The target was a methyltransferase small domain protein from Bacillaceae.

Target sequence: MHKGKIHSLRINYKKESLEDEKLKTYLDVLAELGIDSAHPGGPLLTKEILRKLNIQPTTRILDVGCGTGQTAAYISETYGAHVTAIDIHPKMLEKAKSRFSSLPQPVHLYQASVESLPFQPEQFDIVLCESVLSFVKLPKALQEIYRALKPHGKLIGIEAAHAQLSESDKKEICSFYQFRQLLTKKEWHLLLRKYGFRAIQMAAYSTTQYPADQTIFTLETRLSAETMAILNTHEYMKKRYGTQLGYCIFSCQK

Starting minibinder sequence: MSRRKLADDYEVFQILVTKSGEIRYFVLEDDGEFREISKEEVERKLSALGASLSEEKVRAGLPSEFLSSSLVVLAPADFAEGTGYLVRAVRRRR

Predicted complex (target, then binder):
């Protein structure tokens, strides 16, 4: 028996990953597994937030980083609202297109970055961001969101945030998740205000405040060793940083 | 909520079912490495979390039925040695 392979399954994953010309990322794994709402609280938290927004059939909503379209489809089916959805990931867009094709009302799907929205100013009553703003240049994204919102329109975010992480810990986390930045609650608040948002309501939650009630991904799909290695590292991040790393939920107005 | 957060009552395991049907257990350590542990140690750690393990269900490839409590089980992955499972075991507190 080769001790290295049995003793450390992580070593085997690492070797296979190094032989790949393009390393798979955590975001690639979410797309592969069809996971939306990749934040503590998952879809249940998202549905609670939506319920409080008084969404009407005439409401125009932009879902930024829509993933497989679970949230966008839910809004369209539940509230009858006018939903536009964007993502940049080809695998996510493929799955979202399939999901939207069965809806009684259209969800308008675009391949676009929030850093350069393909929309005229003042088109949306609500812009929803779920686990997307960590991957983008925030100044550009917030300027585009502000431009796209109608007067008195709302930005709703569920985004990664931290409390009291060291710089080396932030670097490790950002390197693995490929975050462009990782902000505290206070930094989020300051940044939103800087870009003109008002009536800012904000709460922060650590990863450990949401127990693992999440649905098992899929039992019929066999995972690659590379995918397992990335999921192993994600579990390590949660165990090591779970009291300091979490999510910020914010609501603010134009 | 802060009490539950402070307890940090969860463990991450890998379970390998070899091609011959042998079951091997690994636990995630604080340094990010998985270390092989005995069945008895796995049972002790699961018992401390209010959970138990069914090796019959593990051998049968029924990951949703491996454990008796609120756990997250990832889909199986193929290794040269057999089939591996990533398991997050979490203490239920209500």
């Amino acid at each position: 028996m080769h001790k290295g392979k049995i003793h450390s399954l992580r070593i085997n994953y690492k070797k296979e990953s190094l032989e790949d010309e393009k390393l798979k990322t955590y975001l690639d794994v979410l797309a592969e597994l069809g996971i939306d709402s990749a934040h503590p609280g998952g879809p249940l938290l998202t549905k609670e937030i939506l319920r409080k927004l008084n969404i009407q059939p005439t409401t125009r909503i932009l879902d930024v980083g829509c993933g497989t379209g679970q949230t966008a489809a839910y809004i369209s089916e539940t509230y009858g609202a006018h939903v536009t959805a964007i993502d940049i990931h080809p695998k996510m867009l493929e799955k979202a297109k399939s999901r939207f094709s069965s809806l009684p009302q259209p969800v308008h799907l675009y391949q676009a970055s929030v850093e350069s929205l393909p929309f005229q100013p003042e088109q949306f009553d609500i812009v929803l961001c779920e686990s997307v703003l960590s991957f983008v240049k925030l100044p550009k994204a917030l300027q585009e969101i502000y431009r796209a919102l109608k007067p008195h329109g709302k930005l709703i975010g569920i985004e990664a945030a931290h409390a009291q992480l060291s710089e080396s810990d932030k670097k490790e986390i950002c390197s693995f998740y490929q975050f462009r930045q990782l902000l505290t609650k206070k930094e989020w608040h300051l940044l939103l205000r800087k870009y003109g948002f008002r009536a800012i309501q904000m709460a922060a939650y650590s990863t450990t405040q949401y127990p693992a009630d999440q649905t098992i991904f899929t039992l019929e799909t066999r995972l690659s060793a590379e995918t397992m290695a990335i999921l192993n590292t994600h579990e390590y991040m949660k165990k090591r940083y779970g009291t300091q790393l979490g999510y910020c939920i914010f609501s603010c107005q134009k | 909520m802060s009490r539950r957060k402070l307890a940090d009552d969860y463990e991450v395991f890998q379970i390998l079912v070899t091609k011959s049907g042998e079951i091997r257990y690994f636990v995630l350590e604080d340094d990010g490495e998985f270390r092989e542990i005995s069945k008895e140690e796995v049972e002790r750690k699961l018992s401390a979390l209010g959970a138990s393990l069914s090796e019959e269900k593990v051998r049968a490839g029924l990951p949703s039925e491996f454990l008796s409590s609120s756990l997250v089980v990832l889909a199986p992955a193929d290794f040269a040695e057999g089939t591996g499972y990533l398991v997050r075991a979490v203490r239920r507190r209500r």

All structures and effects on binding described here were inferred by computation, and none was observed in an experiment.

The first variant, R4L, was predicted to be neutral, and the starting design remained the current lead. In a binder loop, R4 had only grazed target T208, whereas the leucine rested against target G246. The pose shifted, and the salt bridge between binder E11 and target K239 was lost. The new packing may have been offset by the loss of that charge pair.

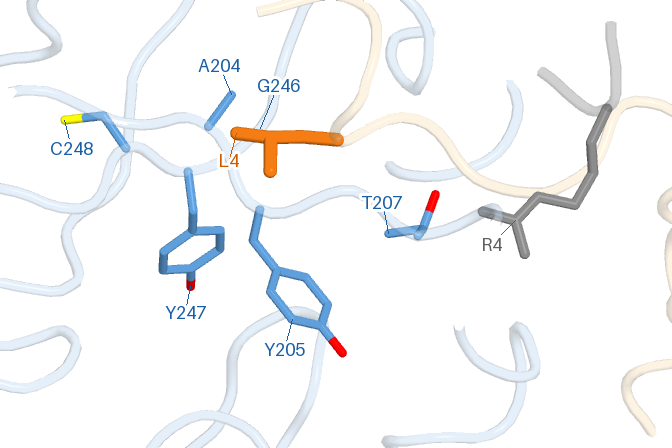
R4L near target T207 and G246, with the old binder laid onto the new pose, the old side chain in gray, the new one in orange and target residues in blue. Dashes in these pictures mark polar contacts in a single prediction; the description keeps to bonds found in a majority of the models.

With Q14F+A75I+L86P, predicted affinity fell, and the changes were dropped. In the current lead, Q14 in strand 1 lay against target L9, A75 in strand 4 against target L223, and L86 in strand 5 against the target's helical residues M228, L231 and N232. The variant could not be placed reliably on the target. Proline lacks a backbone NH and fits poorly in strands, which made L86P a plausible cause, but its effect was not separated from those of the other changes.

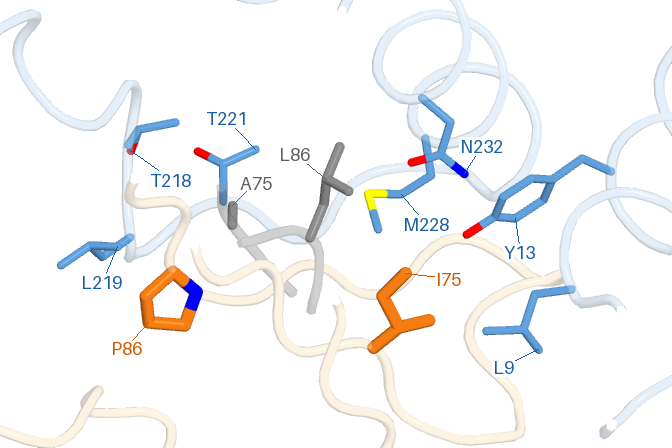
L86P and A75I, with the variant laid onto the earlier pose near target L219, T221, M228 and N232.

P76V raised predicted affinity sharply, and this variant became the current lead. Like the proline, the valine in strand 4 contacted target R222 and shared a backbone hydrogen bond with target L223. The differences lay around it as the pose shifted: binder D78 gained its own backbone hydrogen bond with L223, binder A75 moved from L223 to target M228, and binder F26 left target L9. Valine favors an extended conformation and restores the backbone NH, so a more regular strand may have paired better with this target loop.

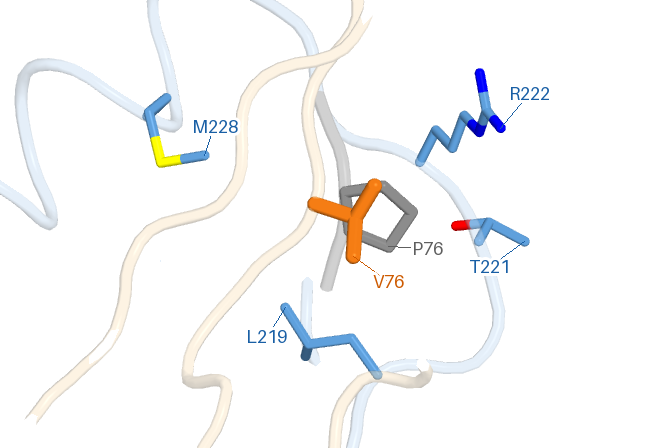
P76V beside target L219, T221, R222 and M228.

Computed binding went down with P63L, which was not kept. Neither side chain at this binder loop position made a consistent contact with the target. The pose shifted, bringing binder V73 against target L219 and breaking the salt bridge from binder E11 to target K239. The effect was presumably indirect, perhaps reflecting a loop made more flexible by the loss of proline.

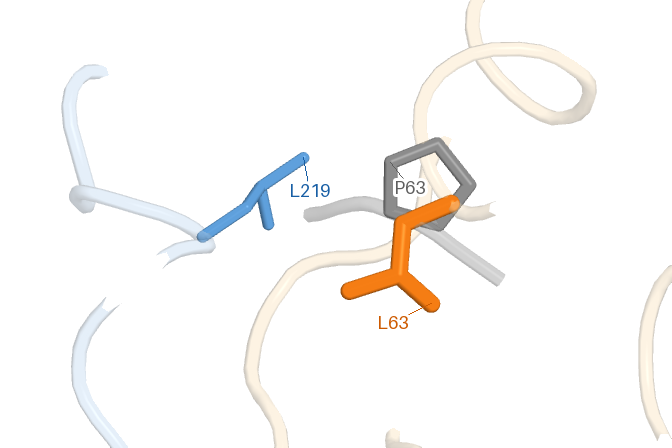
P63L shown with target L219.

The variant A7R+A60S+F79Y was superior by the score and became the current lead. In a binder loop, A7 had brushed target T208 and T243, and the longer arginine also came within reach of T207, K238, K239 and G242, though only lightly. Position 60 in binder helix 2 had no persistent target contact before or after. In strand 4, Y79 retained the phenylalanine's contact with target A225 but not with M228. Elsewhere, binder P63 settled against target L219, and binder R88 gained a hydrogen bond to the backbone of target D213. This comparison could not assign the benefit to any one change.

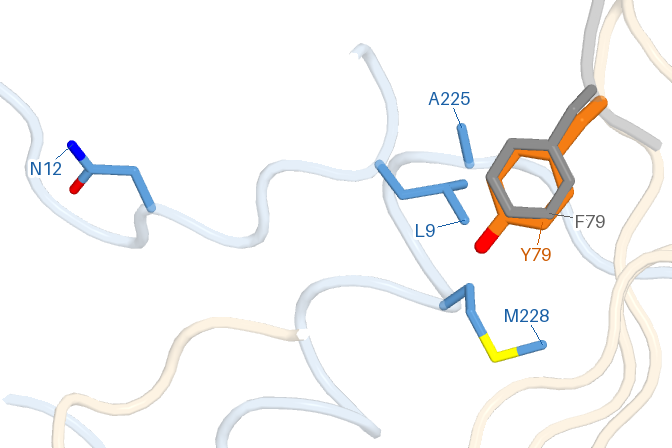
F79Y with target L9, N12, A225 and M228.

E29A was predicted to be strongly deleterious and was discarded. E29, in binder strand 2, had made only marginal contact with target Y236, yet the alanine variant had no dependable binding pose. The contacts did not explain so large an effect.

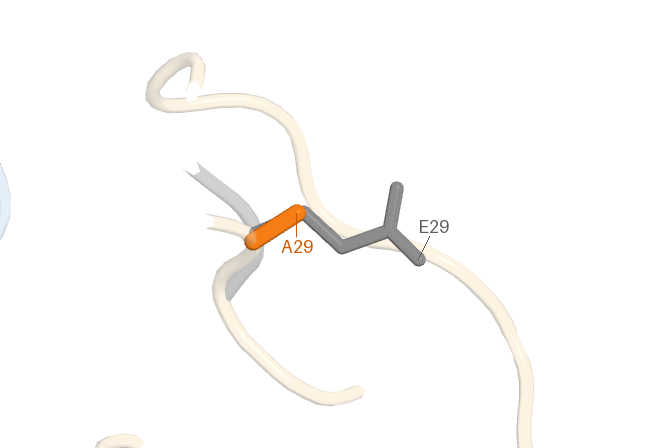
E29A, with the variant laid onto the earlier pose and no target residue near enough to be drawn.

At the adjacent position, D30Q made predicted affinity fall steeply, leaving the current lead unchanged. The backbone of D30, in a binder loop, had formed a hydrogen bond to target Y236, and with glutamine the placement of the binder became uncertain. Aspartate often stabilizes turns, so its side chain may have held the loop in a shape suited to that bond.

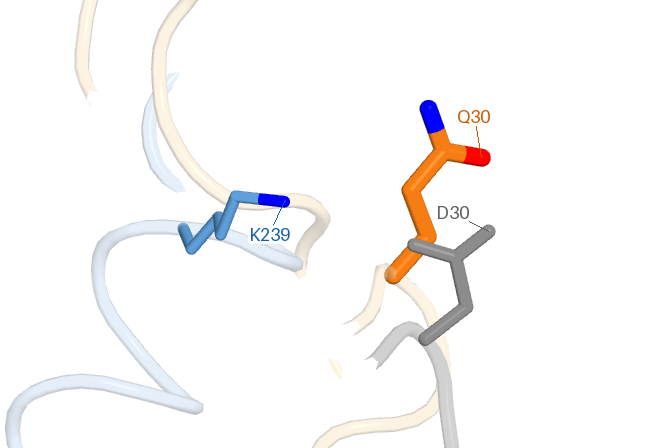
D30Q near target K239, with the variant laid onto the earlier pose.

L28R was far inferior by the score and was not carried forward. L28, in binder strand 2, had rested on target Y236. The variant adopted a different pose, in which the arginine lay against target L223 and M228 and donated a hydrogen bond to the L223 backbone. Replacing a hydrophobic partner of Y236 with a charged one probably undermined the earlier arrangement, and the new contacts did not appear to compensate.

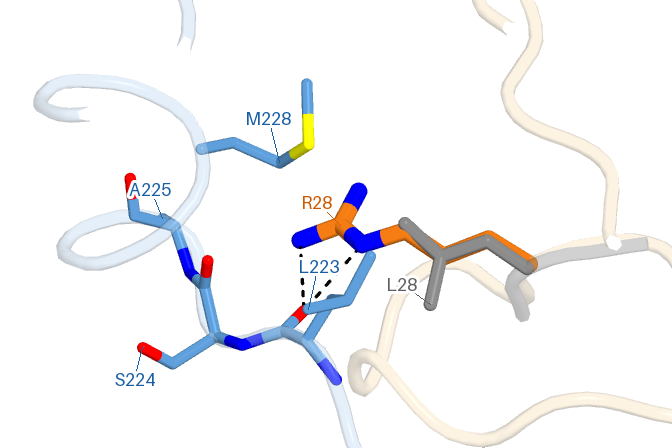
L28R with target L223, S224, A225 and M228, the old binder laid onto the new pose.

Computed binding went up with Q14N, which was incorporated into the current lead. In binder strand 1, the asparagine preserved the glutamine's hydrogen bond to target N232 and added packing against target I11. Farther away, binder L6 gained contact with target Y236, binder L28 gained contact with target K239, and binder R7 formed a backbone hydrogen bond with K239. An amide shorter by one methylene may have allowed a closer fit to the target helix while still satisfying N232.

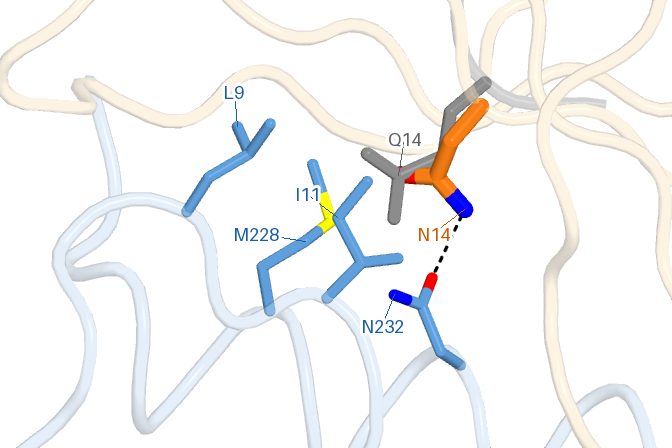
Q14N among target L9, I11, M228 and N232.

For E81R, predicted affinity fell by a large margin, and the glutamate was retained. E81 sat in a binder loop without any lasting target contact, and the variant yielded no reliable pose. Charge reversal might have disturbed the binder's fold or its longer-range electrostatics, but direct contacts offered no explanation.

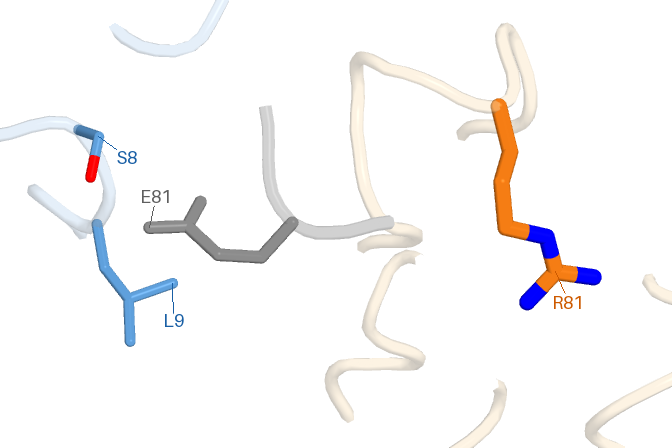
E81R near target S8 and L9, with the variant laid onto the earlier pose.

F34Y left computed binding essentially unchanged and was not adopted. In binder strand 3, the tyrosine kept the ring's contact with target N232, added a hydrogen bond to that residue's backbone and reached target L9. However, the backbone hydrogen bonds from binder R7 to target K239 and from binder L74 to target T218 disappeared. The local gains and more distant losses may have roughly cancelled.

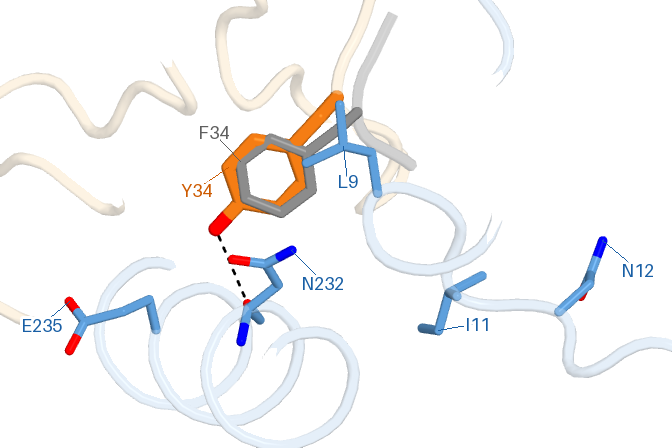
F34Y with target L9, I11, N12, N232 and E235.

The combination N14T+V72T+D78K was predicted to be highly deleterious and was set aside. Binder T14 lost the asparagine's hydrogen bond to target N232 and its packing against I11. In strand 4, V72 had made hydrophobic contact with target I216, while the more polar threonine merely skimmed T215. Binder K78 kept the backbone hydrogen bond with target L223 but lost the aspartate's packing and salt bridge with target R222, as expected on giving arginine a positive neighbor.

Binder R7 and L28 also lost contacts with target K239, and binder L74 lost its backbone bond with target T218. New contacts, from binder E11, E33 and E36 to target K239, K5 and G4 respectively, apparently did not make up the difference. Each change removed a plausible source of affinity in the model, so none could be singled out.

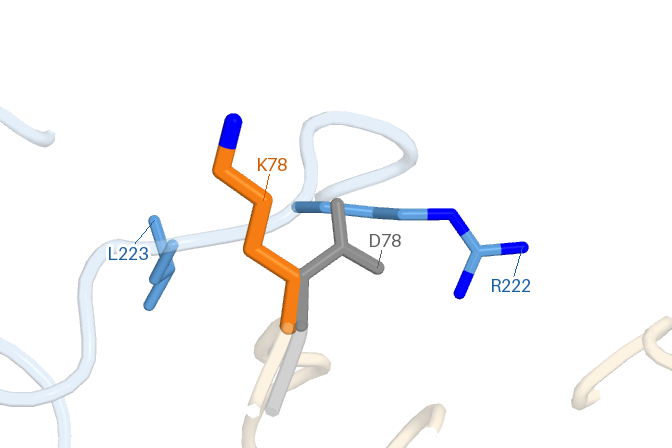
D78K beside target R222 and L223.

The reversion Y79F was predicted to be neutral, and the current lead kept its tyrosine. The phenylalanine in strand 4 contacted target I11 and M228 as well as A225, without a clear advantage. The hydroxyl thus seemed dispensable in this background. This suggested that the earlier gain from A7R+A60S+F79Y owed more to A7R, A60S or both, although neither was tested alone.

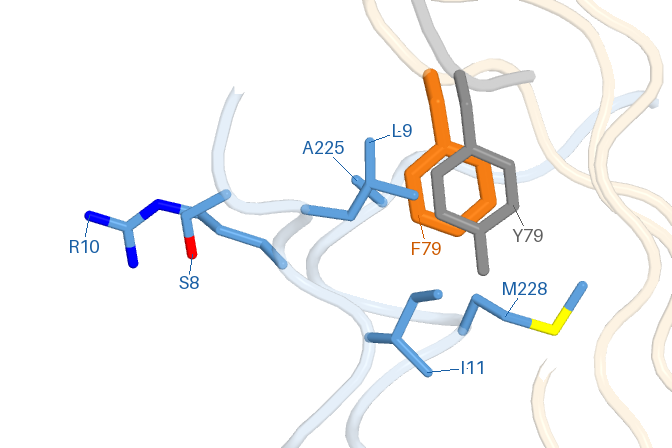
Y79F with target L9, I11, A225 and M228.

With R88I, computed binding went down sharply, and the change was rejected. From binder strand 5, R88 had formed a salt bridge with target E235 and had both leaned on target D213 and hydrogen-bonded to its backbone. The isoleucine variant could not be positioned with confidence. A short nonpolar side chain can supply neither polar interaction, and these probably outweighed any repulsion between the arginine and nearby target K238.

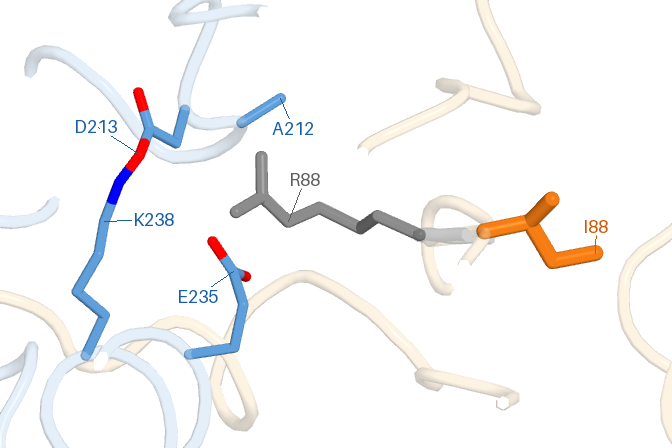
R88I near target A212, D213, E235 and K238, with the variant laid onto the earlier pose.

The best design overall carried A7R+Q14N+A60S+P76V+F79Y. Its predicted affinity was far above that of the starting design, and its interface was modelled with confidence.

Final sequence: MSRRKLRDDYEVFNILVTKSGEIRYFVLEDDGEFREISKEEVERKLSALGASLSEEKVRSGLPSEFLSSSLVVLAVADYAEGTGYLVRAVRRRR

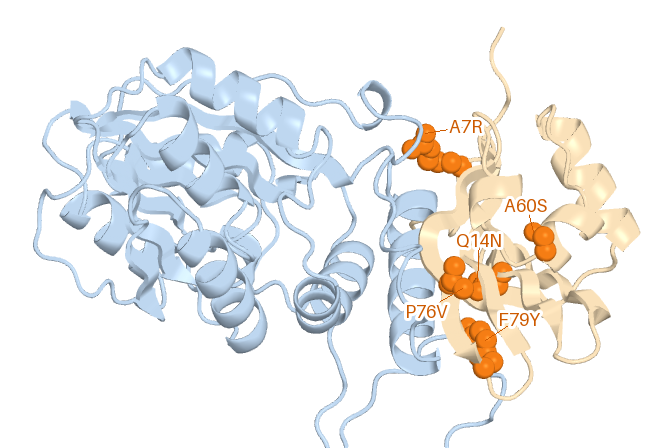
The whole final complex, with the target in pale blue, the binder in pale orange and side chains that differ from the start as orange spheres.

Taken together, the predictions favored a binder whose strand 4 ran along the target loop from I216 to L223, with backbone hydrogen bonds from binder positions 74, 76 and 78. Valine suited position 76 much better than proline. Nonpolar side chains at binder positions 72 to 77 covered target I216, F217, L219, L223 and M228, with binder L86 extending the patch to target L231. An acidic residue at 78 paired with target R222, although positions 72, 78 and 86 were changed only in combination with others.

Along the target helix, the predictions favored a short amide at binder position 14 for target N232, leucine at 28 for target Y236 and K239, and arginine at 88 to link target E235 and D213. Binder L6, R7 and Y10 gathered around target K239, and either phenylalanine or tyrosine served at binder positions 34 and 79. The predictions argued against proline in the contacting strands, a positive charge at 28 and a nonpolar replacement at 88. They also favored keeping the binder's acidic E29, D30 and E81, whose tested replacements were all very costly even though these side chains made little or no contact with the target.